Target: DUF6876 domain-containing protein

Target sequence: MTLSKSDLSQFYGTTAYHPWSILFRNMFLTDGAKHVAEEGNAYWLMDAIASHQPDCLKHQMLREIQFWKLERKGNGAVLTCKKDSGHKPTVRQEIEFTDFPLDEIALYVAPIDDRRYVIMLPTEN

Starting antibody Fv, with heavy (HC) and light (LC) chains each numbered sequentially: VH: EVQLQESGPGLVQPSQSLSITCTVSGFKGTFQIDHWVRQSPGKGLEWLGVIFSTGTKDYNAAFISRLSISKDNSKSQVFFKMNSLQTNDTAIYFCVRQEFGITALYYWGQGTLVTVSA VL: DVLMTQTPLSLPVSLGDQASISCRSSQTLNYEFPPYGIEWYLQKPGQSPKLLIYKASKKASGVPDRFSGSGSGTDFTLKISRVEAADLGVYYCFQRFNLPLTFGGGTKLEIK

Folding the sequences together gives this model.
Amino acid sequence: MTLSKSDLSQFYGTTAYHPWSILFRNMFLTDGAKHVAEEGNAYWLMDAIASHQPDCLKHQMLREIQFWKLERKGNGAVLTCKKDSGHKPTVRQEIEFTDFPLDEIALYVAPIDDRRYVIMLPTEN
Amino acid sequence: EVQLQESGPGLVQPSQSLSITCTVSGFKGTFQIDHWVRQSPGKGLEWLGVIFSTGTKDYNAAFISRLSISKDNSKSQVFFKMNSLQTNDTAIYFCVRQEFGITALYYWGQGTLVTVSA
Amino acid sequence: DVLMTQTPLSLPVSLGDQASISCRSSQTLNYEFPPYGIEWYLQKPGQSPKLLIYKASKKASGVPDRFSGSGSGTDFTLKISRVEAADLGVYYCFQRFNLPLTFGGGTKLEIK
């Protein structure tokens, strides 16, 4: 099954918050984010976002919402996290190689409560 | 081809520290997640901890007081340090990299034998 | 800690036999973690462990069709439909649903 942009437009909300890793017990995926992880073979992307959280959560604005973007560059990609559209990235990670099927994807991270966070598609916010 | 190589001291005296360097070559993956596992006659295979390319790490609670895992991404190296060794820490120590996409312990080094002898 | 108990400890077989290896966890494993599952590894003498099965039932690349994995909850099984000489060694199960991540004690598959 191949991930497509049209598939992403079908997600407007979520039926559940889905755990995916015992290493990130306080992180969850929406239905849309889970679809990206499974159909894009991209659980690594969710792991990457989760593993940046100790640094991200030092910033007050990033505890309220985080704007993540993965952009393909040649055979690799660049992963960024911004506080909002007008800021330079708080996180920038170059990825040497990926076969992620889309040229780019946006994901948001937001709190569920004071301890737990969810990764979602922008359309699910 | 992906290769992991552990470099360690071989012989260590009790109460001293152990340092092992894992050097990874040939990996073209998207994100690096590295584990340390040891194998001993008395306890078999034991998971010791994990480090992500971001520097985030987690340790087996039984070892957390004396274990430190770190990395140098620019050199493709992962470092393992364990303090206060005892004779029952004698084991083969492995570095292990997760395979992209299947999230399993796919790439194993050959292991390095560490003997703790009084 | 989750204890992974493997039975039998030693499994003597003739070539061509079916072999079945059991792994039981001391707690129900949380299968809500879809990218992970029980993993099975084969370690041949003098070698590092090699991945055979992940997600309880999926074969790793290059693993022959004679290997199959199954199970859920607390009970997991690895089966080899026709044992070949290349299959001899020690088999380990591995769980990554609870911290610390834990291996089973091993099952040695050997010739009678």
């Amino acid at each position: 099954m191949t991930l497509s942009k049209s598939d992403l437009s079908q997600f407007y909300g979520t039926t559940a918050y889905h755990p995916w890793s015992i290493l990130f017990r306080n992180m969850f995926l929406t239905d849309g984010a889970k679809h990206v992880a499974e159909e894009g073979n991209a659980y690594w992307l969710m792991d990457a976002i989760a593993s940046h959280q100790p640094d991200c959560l030092k910033h007050q604005m990033l505890r309220e919402i985080q704007f993540w973007k993965l952009e393909r560059k040649g055979n690799g990609a660049v992963l960024t996290c911004k506080k909002d559209s007008g800021h330079k990235p708080t996180v920038r990670q170059e990825i040497e190689f990926t076969d992620f099927p889309l040229d780019e994807i946006a994901l948001y991270v937001a709190p569920i409560d004071d301890r737990r966070y969810v990764i979602m598609l922008p359309t699910e916010n | 081809e992906v290769q992991l190589q552990e470099s360690g001291p071989g012989l260590v005296q009790p109460s001293q520290s152990l340092s092992i360097t894992c050097t990874v070559s040939g990996f073209k993956g998207t994100f690096q997640i590295d584990h340390w596992v040891r194998q001993s006659p008395g306890k078999g295979l034991e998971w010791l901890g994990v480090i992500f390319s971001t520097g985030t790490k987690d340790y087996n609670a039984a070892f957390i007081s004396r274990l430190s895992i770190s990395k140098d991404n620019s050199k493709s190296q992962v470092f393992f340090k364990m303090n206060s060794l005892q004779t029952n820490d004698t084991a083969i120590y492995f570095c292990v990299r997760q395979e992209f996409g299947i999230t399993a312990l796919y790439y194993w080094g050959q292991g390095t034998l560490v003997t703790v002898s009084a | 800690d989750v204890l992974m108990t493997q039975t039998p400890l030693s499994l003597p077989v003739s070539l061509g036999d079916q072999a079945s290896i059991s792994c039981r966890s001391s707690q129900t494993l949380n299968y809500e973690f879809p990218p992970y599952g029980i993993e099975w590894y084969l370690q041949k003498p003098g070698q590092s462990p090699k991945l055979l099965i992940y997600k309880a039932s999926k074969k790793a690349s290059g693993v022959p069709d004679r290997f199959s994995g199954s199970g859920s909850g607390t009970d997991f099984t690895l089966k080899i439909s026709r044992v070949e000489a290349a299959d001899l060694g020690v088999y380990y199960c591995f769980q990554r649903f609870n911290l610390p991540l834990t291996f089973g004690g091993g099952t040695k598959l050997e010739i009678k």

All structures and binding outcomes here are computational predictions, and none was measured in an experiment.

## Design 1

HC F31N was combined with LC E32I/P35Y/Y36N. HC F31 had rested against target D47 and A48, while the LC residues had covered target P19, W20, S21 and Y43. Predicted binding was sharply reduced. The complex could not be modelled reliably, so no single mutation could be blamed, and the starting design remained the parent.

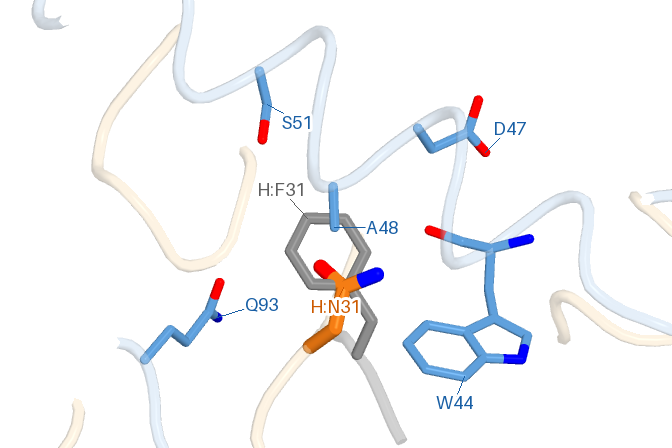
HC F31N overlaid on the parent's pose near target D47 and A48, with the old side chain gray, the new one orange and target residues blue. Throughout, dashed lines are the polar contacts of just the one model drawn; some don't hold up in repeat predictions, and the text doesn't count them.

## Design 2

HC F31I and LC F33P replaced aromatic rings that had contacted target D47 and A48, and target P19 through I22, respectively. The pair was predicted to weaken binding. The antibody shifted, placing HC I31 against target H52 and LC P33 against target K34. Proline probably could not cover the target loop as phenylalanine had, though either mutation may have contributed.

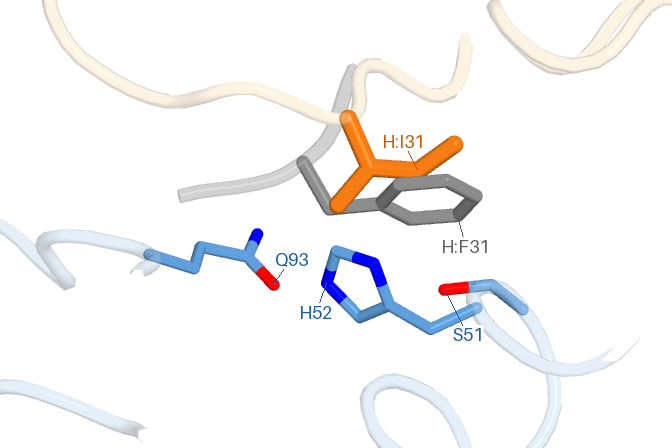
HC F31I near target S51 and H52, with the parent overlaid on the new pose.

## Design 3

This design carried HC T30M/I33L/T54I and LC L99V. HC T30 had lain against target W44, I95, F97 and T98, with a backbone hydrogen bond to F97, and HC T54 had hydrogen-bonded to target S51. HC I33 had touched target D47, and LC L99 target I22. The set was expected to hurt considerably. No dependable pose emerged, perhaps because larger, nonpolar side chains crowded the threonine sites.

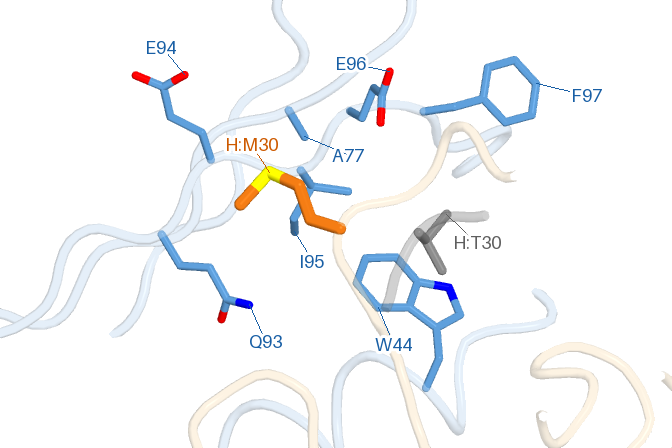
HC T30M overlaid on the parent's pose beside target W44, I95 and F97.

## Design 4

HC T54Y was paired with LC F33P. The threonine had contacted target S51 and H52, and the phenylalanine target P19 through I22. Binding was predicted to be much weaker. In a shifted pose, HC Y54 lay against target H52 and D55, LC P33 only grazed target W20, and HC E99 approached target E96. Lost loop packing and repulsion between the glutamates were plausible causes.

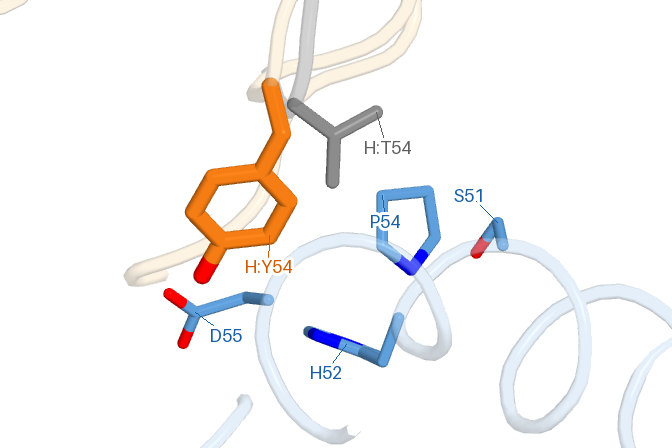
HC T54Y near target S51, H52 and D55, with the parent overlaid on the new pose.

## Design 5

In HC I33V/S53T, the old isoleucine had packed against target D47, and the serine had just reached target Q93. Predicted binding was reduced. HC V33 made no consistent contact, while HC T53 stayed marginal, so the shortening at position 33 seemed the likelier cause.

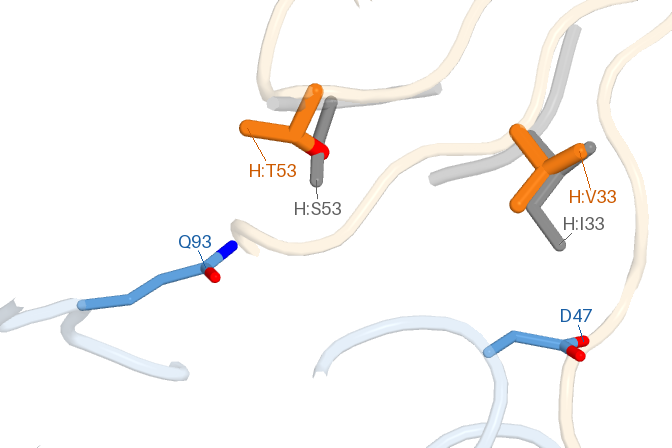
HC I33V/S53T with target D47 and Q93.

## Design 6

HC T30W altered the residue lying along target W44, I95, F97 and T98, and LC P35V the one against target W20 and Y43. Together they were predicted to impair binding severely. The placement of the antibody became uncertain. Tryptophan may have been too large for the threonine's site, and removing proline may have loosened the LC loop.

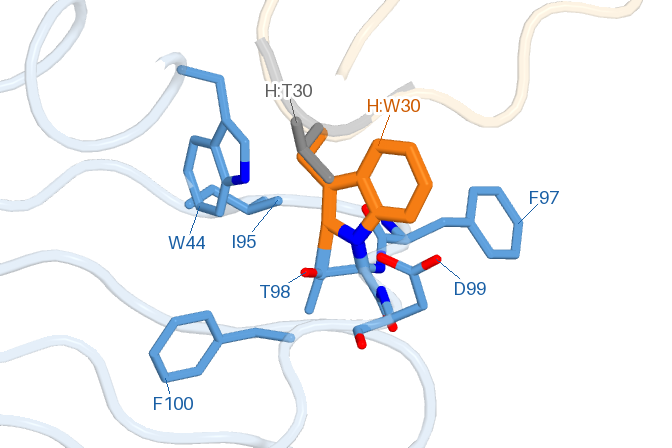
HC T30W with target W44, I95, F97 and T98.

## Design 7

HC V50W/G101Q enlarged a valine that had contacted target L23 and a glycine that had only brushed target N41. Predicted binding was essentially unchanged, and the parent was kept. HC W50 still met target L23, while HC Q101 reached target W44 and hydrogen-bonded to T98 and the D99 backbone. There appeared to be room at HC 101, but lost packing by HC K28, T30 and F31 may have offset the gains.

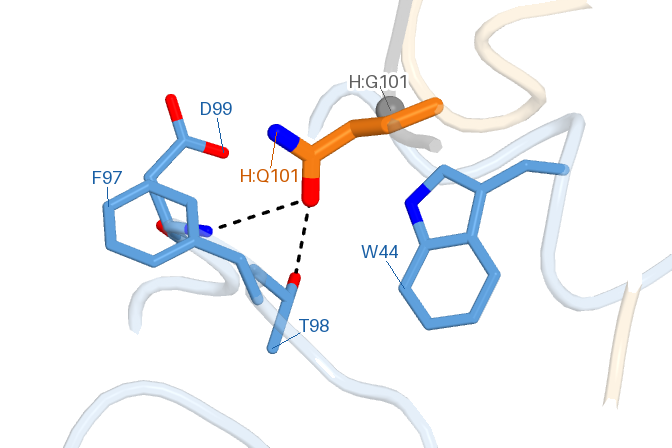
HC G101Q near target W44, T98 and D99, with the parent overlaid on the new pose.

## Design 8

HC F31Y/G101P added a hydroxyl to the ring against target D47 and A48, and put proline in place of the glycine near target N41. This was expected to reduce affinity greatly. Without a reliable model the cause stayed open, although proline could have distorted the CDR-H3 backbone, or the hydroxyl could have crowded the target helix.

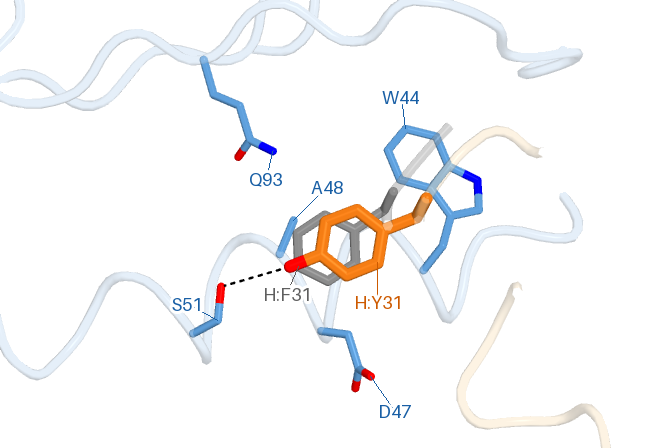
HC F31Y with target D47, A48 and S51.

## Design 9

HC F52P/T56K changed CDR-H2, where the phenylalanine had contacted target L23, F24 and S51, and the threonine had hydrogen-bonded to the target S51 backbone. A large drop in binding was predicted. No convincing complex formed in the model. Proline probably disturbed the local backbone and reached the hydrophobic target residues poorly, but lysine's share was unknown.

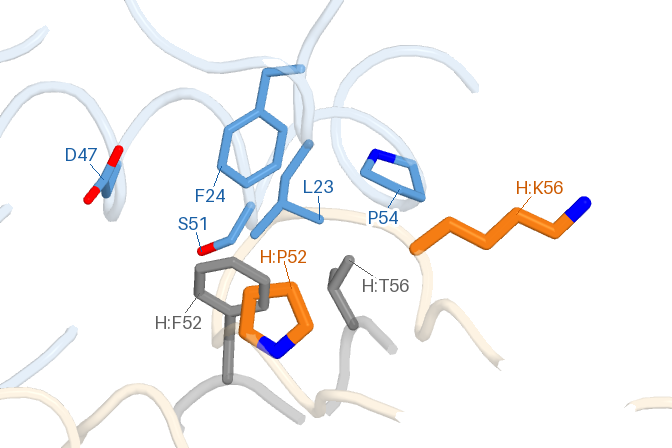
HC F52P/T56K overlaid on the parent's pose near target L23, F24 and S51.

## Design 10

HC G29L/F31S/T54K was joined by LC Y36L. HC G29 had skimmed target F97, HC F31 had met target D47 and A48, and HC T54 had hydrogen-bonded to target S51. LC Y36 had lain on target W20 and S21. Predicted binding was heavily reduced. The pose was too uncertain to interpret, though a polar serine and a long lysine may both have suited the target helix poorly.

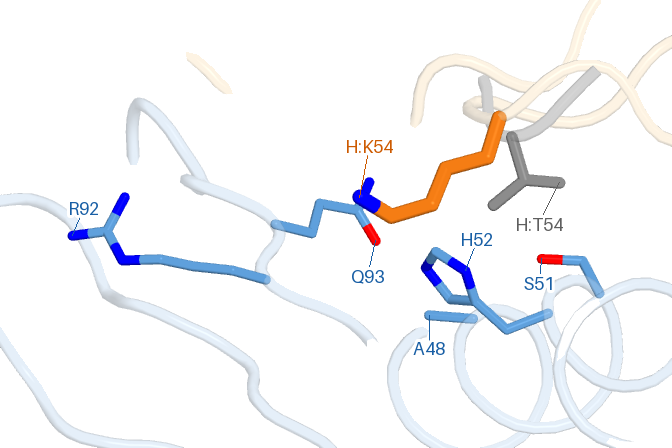
HC T54K overlaid on the parent's pose near target S51 and H52.

## Design 11

HC F27W/G29H enlarged residues that had made only glancing contact with target E96 and F97. The mutations were expected to hurt. HC W27 found no steady partner, while HC H29 packed against target F97 and hydrogen-bonded to its backbone. LC Y36 also gained a hydrogen bond to target D47, and HC T30 left target I95. These mixed changes did not clearly explain the outcome.

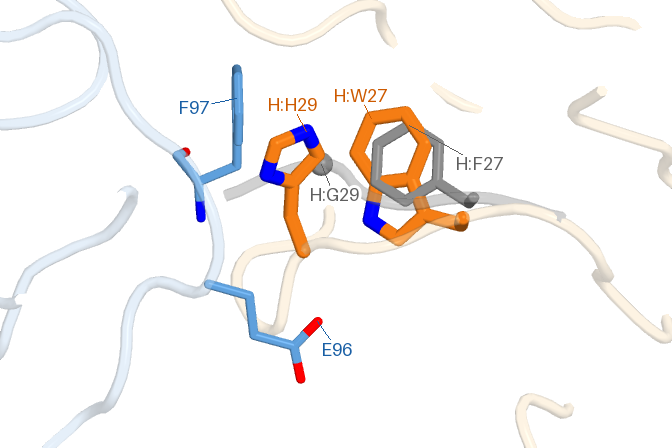
HC F27W/G29H near target E96 and F97, with the parent overlaid on the new pose.

## Design 12

HC D58W replaced an aspartate at the edge of target L23, and LC L99D a leucine against target I22. The combination was predicted to weaken binding greatly. It gave no trustworthy pose. A charge beside hydrophobic target I22 was probably costly, and the bulky tryptophan may have added to the problem.

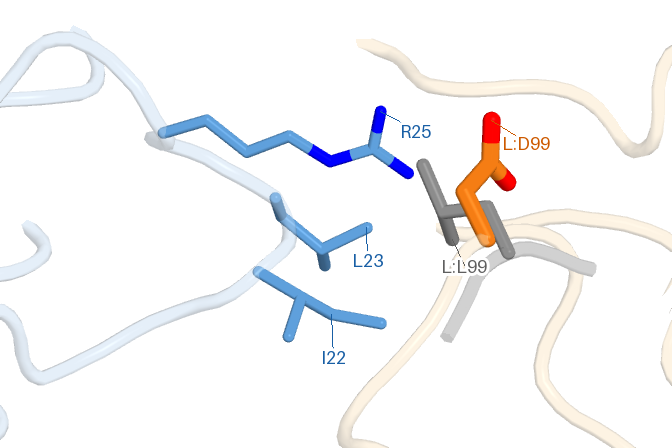
LC L99D with target I22, L23 and R25.

## Design 13

HC G101F and LC L101M changed residues that had scarcely reached target N41 and I22, respectively. Predicted binding was improved, and this design became the parent. HC F101 packed against target W44, F97 and T98, and LC M101 against target I22 and L23. LC P34 also gained target Y43, while HC K28 left target F97 and LC P35 left target W20. Both new side chains probably helped cover hydrophobic surface, but their effects could not be separated.

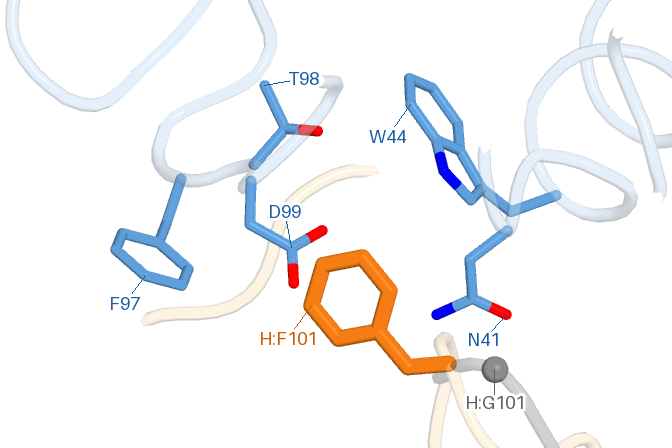
HC G101F with target W44, F97 and T98.

## Design 14

HC F31V/F52L/T54A and LC P34S were added to the new parent. HC F31 had contacted target D47, A48 and Q93, and HC F52 target L23, F24 and S51. HC T54 had hydrogen-bonded to target S51, and LC P34 had rested on target Y43. The set was expected to enhance affinity, and it was carried forward as the parent.

The antibody moved, leaving HC V31 on target A48 and S51, HC L52 on target L23 and F24, and HC A54 on target P54. LC S34 only grazed target W20. HC D58 formed a salt bridge with target R25, and HC F100 and F101 gained target A48 and I95, respectively. Smaller side chains may have allowed a better seating against the helix, outweighing the lost hydrogen bonds from HC T54 and T56 to target S51. No single mutation could be credited.

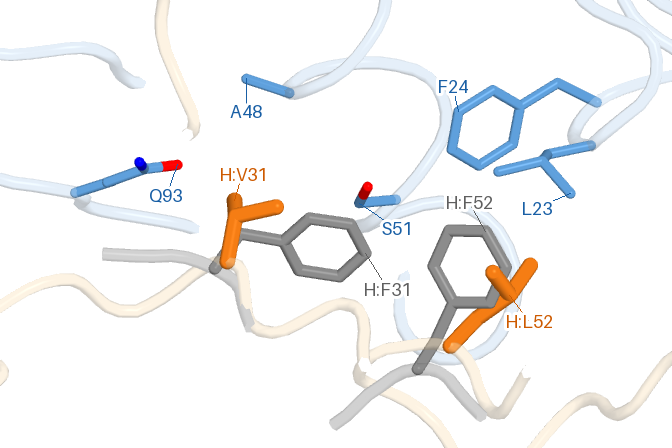
HC F31V/F52L near target L23, F24, A48 and S51, with the parent overlaid on the new pose.

## Design 15

HC F101Y added a hydroxyl to the ring against target W44 and I95, and LC P35L replaced the proline against target W20 and Y43. They were predicted to impair binding markedly. HC Y101 kept target W44 but traded I95 for T98 and a hydrogen bond to D99. LC L35 had no stable contact, and HC T103 lost its hydrogen bond to target D47. These losses probably outweighed the new polar contact.

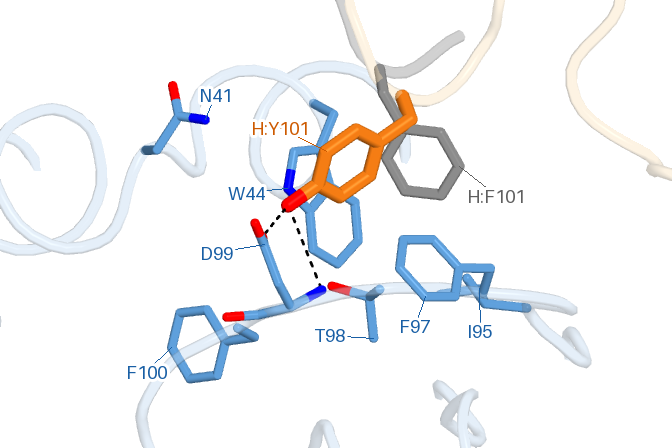
HC F101Y with target W44, I95, T98 and D99.

## Design 16

HC I33Q/F101Y changed an isoleucine lightly touching target L23, F24 and S51, along with the ring on target W44 and I95. Predicted binding was strongly reduced. HC Q33 stayed marginal and HC Y101 kept the ring's contacts, but HC L52 left target L23, and HC T103 again lost its hydrogen bond to target D47. The repeat suggested that tyrosine disturbed CDR-H3, although it was never tested alone.

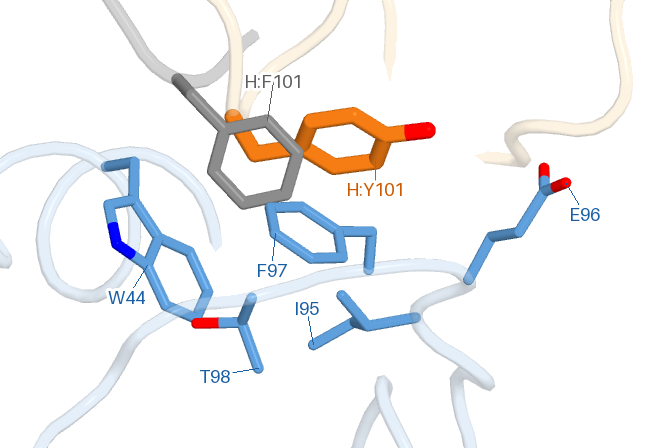
HC F101Y with target W44, I95 and F97.

## Final design

Design 14 had the best predicted binding. It differed from the start by HC F31V/F52L/T54A/G101F and LC P34S/L101M.

Final sequence: VH: EVQLQESGPGLVQPSQSLSITCTVSGFKGTVQIDHWVRQSPGKGLEWLGVILSAGTKDYNAAFISRLSISKDNSKSQVFFKMNSLQTNDTAIYFCVRQEFFITALYYWGQGTLVTVSA VL: DVLMTQTPLSLPVSLGDQASISCRSSQTLNYEFSPYGIEWYLQKPGQSPKLLIYKASKKASGVPDRFSGSGSGTDFTLKISRVEAADLGVYYCFQRFNLPMTFGGGTKLEIK

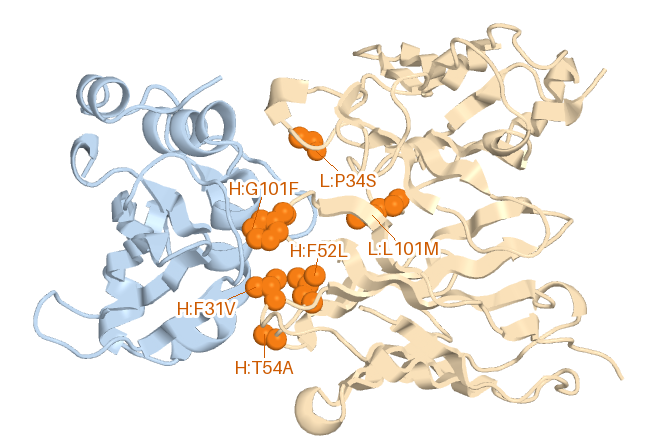
The final complex, with the target pale blue, the antibody pale orange and the mutated side chains as orange spheres.

## What the predictions favored

The predictions favored hydrophobic coverage of two target patches. Around target W44, A48 and I95, this came from phenylalanines at HC 100 and 101. Across target I22, L23 and F24, it came from flexible or branched aliphatic residues: LC L99, LC M101 and HC L52. Compact HC V31 and A54, introduced together with HC L52 and LC S34, suited the helix from target A48 to P54.

LC F33, P35 and Y36 covered target P19, W20 and Y43, and every design that replaced one of them had reduced predicted binding. Polar anchoring came from acidic HC D58 at target R25, and from hydrogen bonds of HC T103 and LC Y36 to target D47.

The predictions argued against larger residues at HC 30 and 54, replacement of HC I33, proline at HC 52 or 101, tyrosine at HC 101, and a charge at LC 99. Every design combined mutations, so these preferences were inferred from combinations and remained tentative for any one position.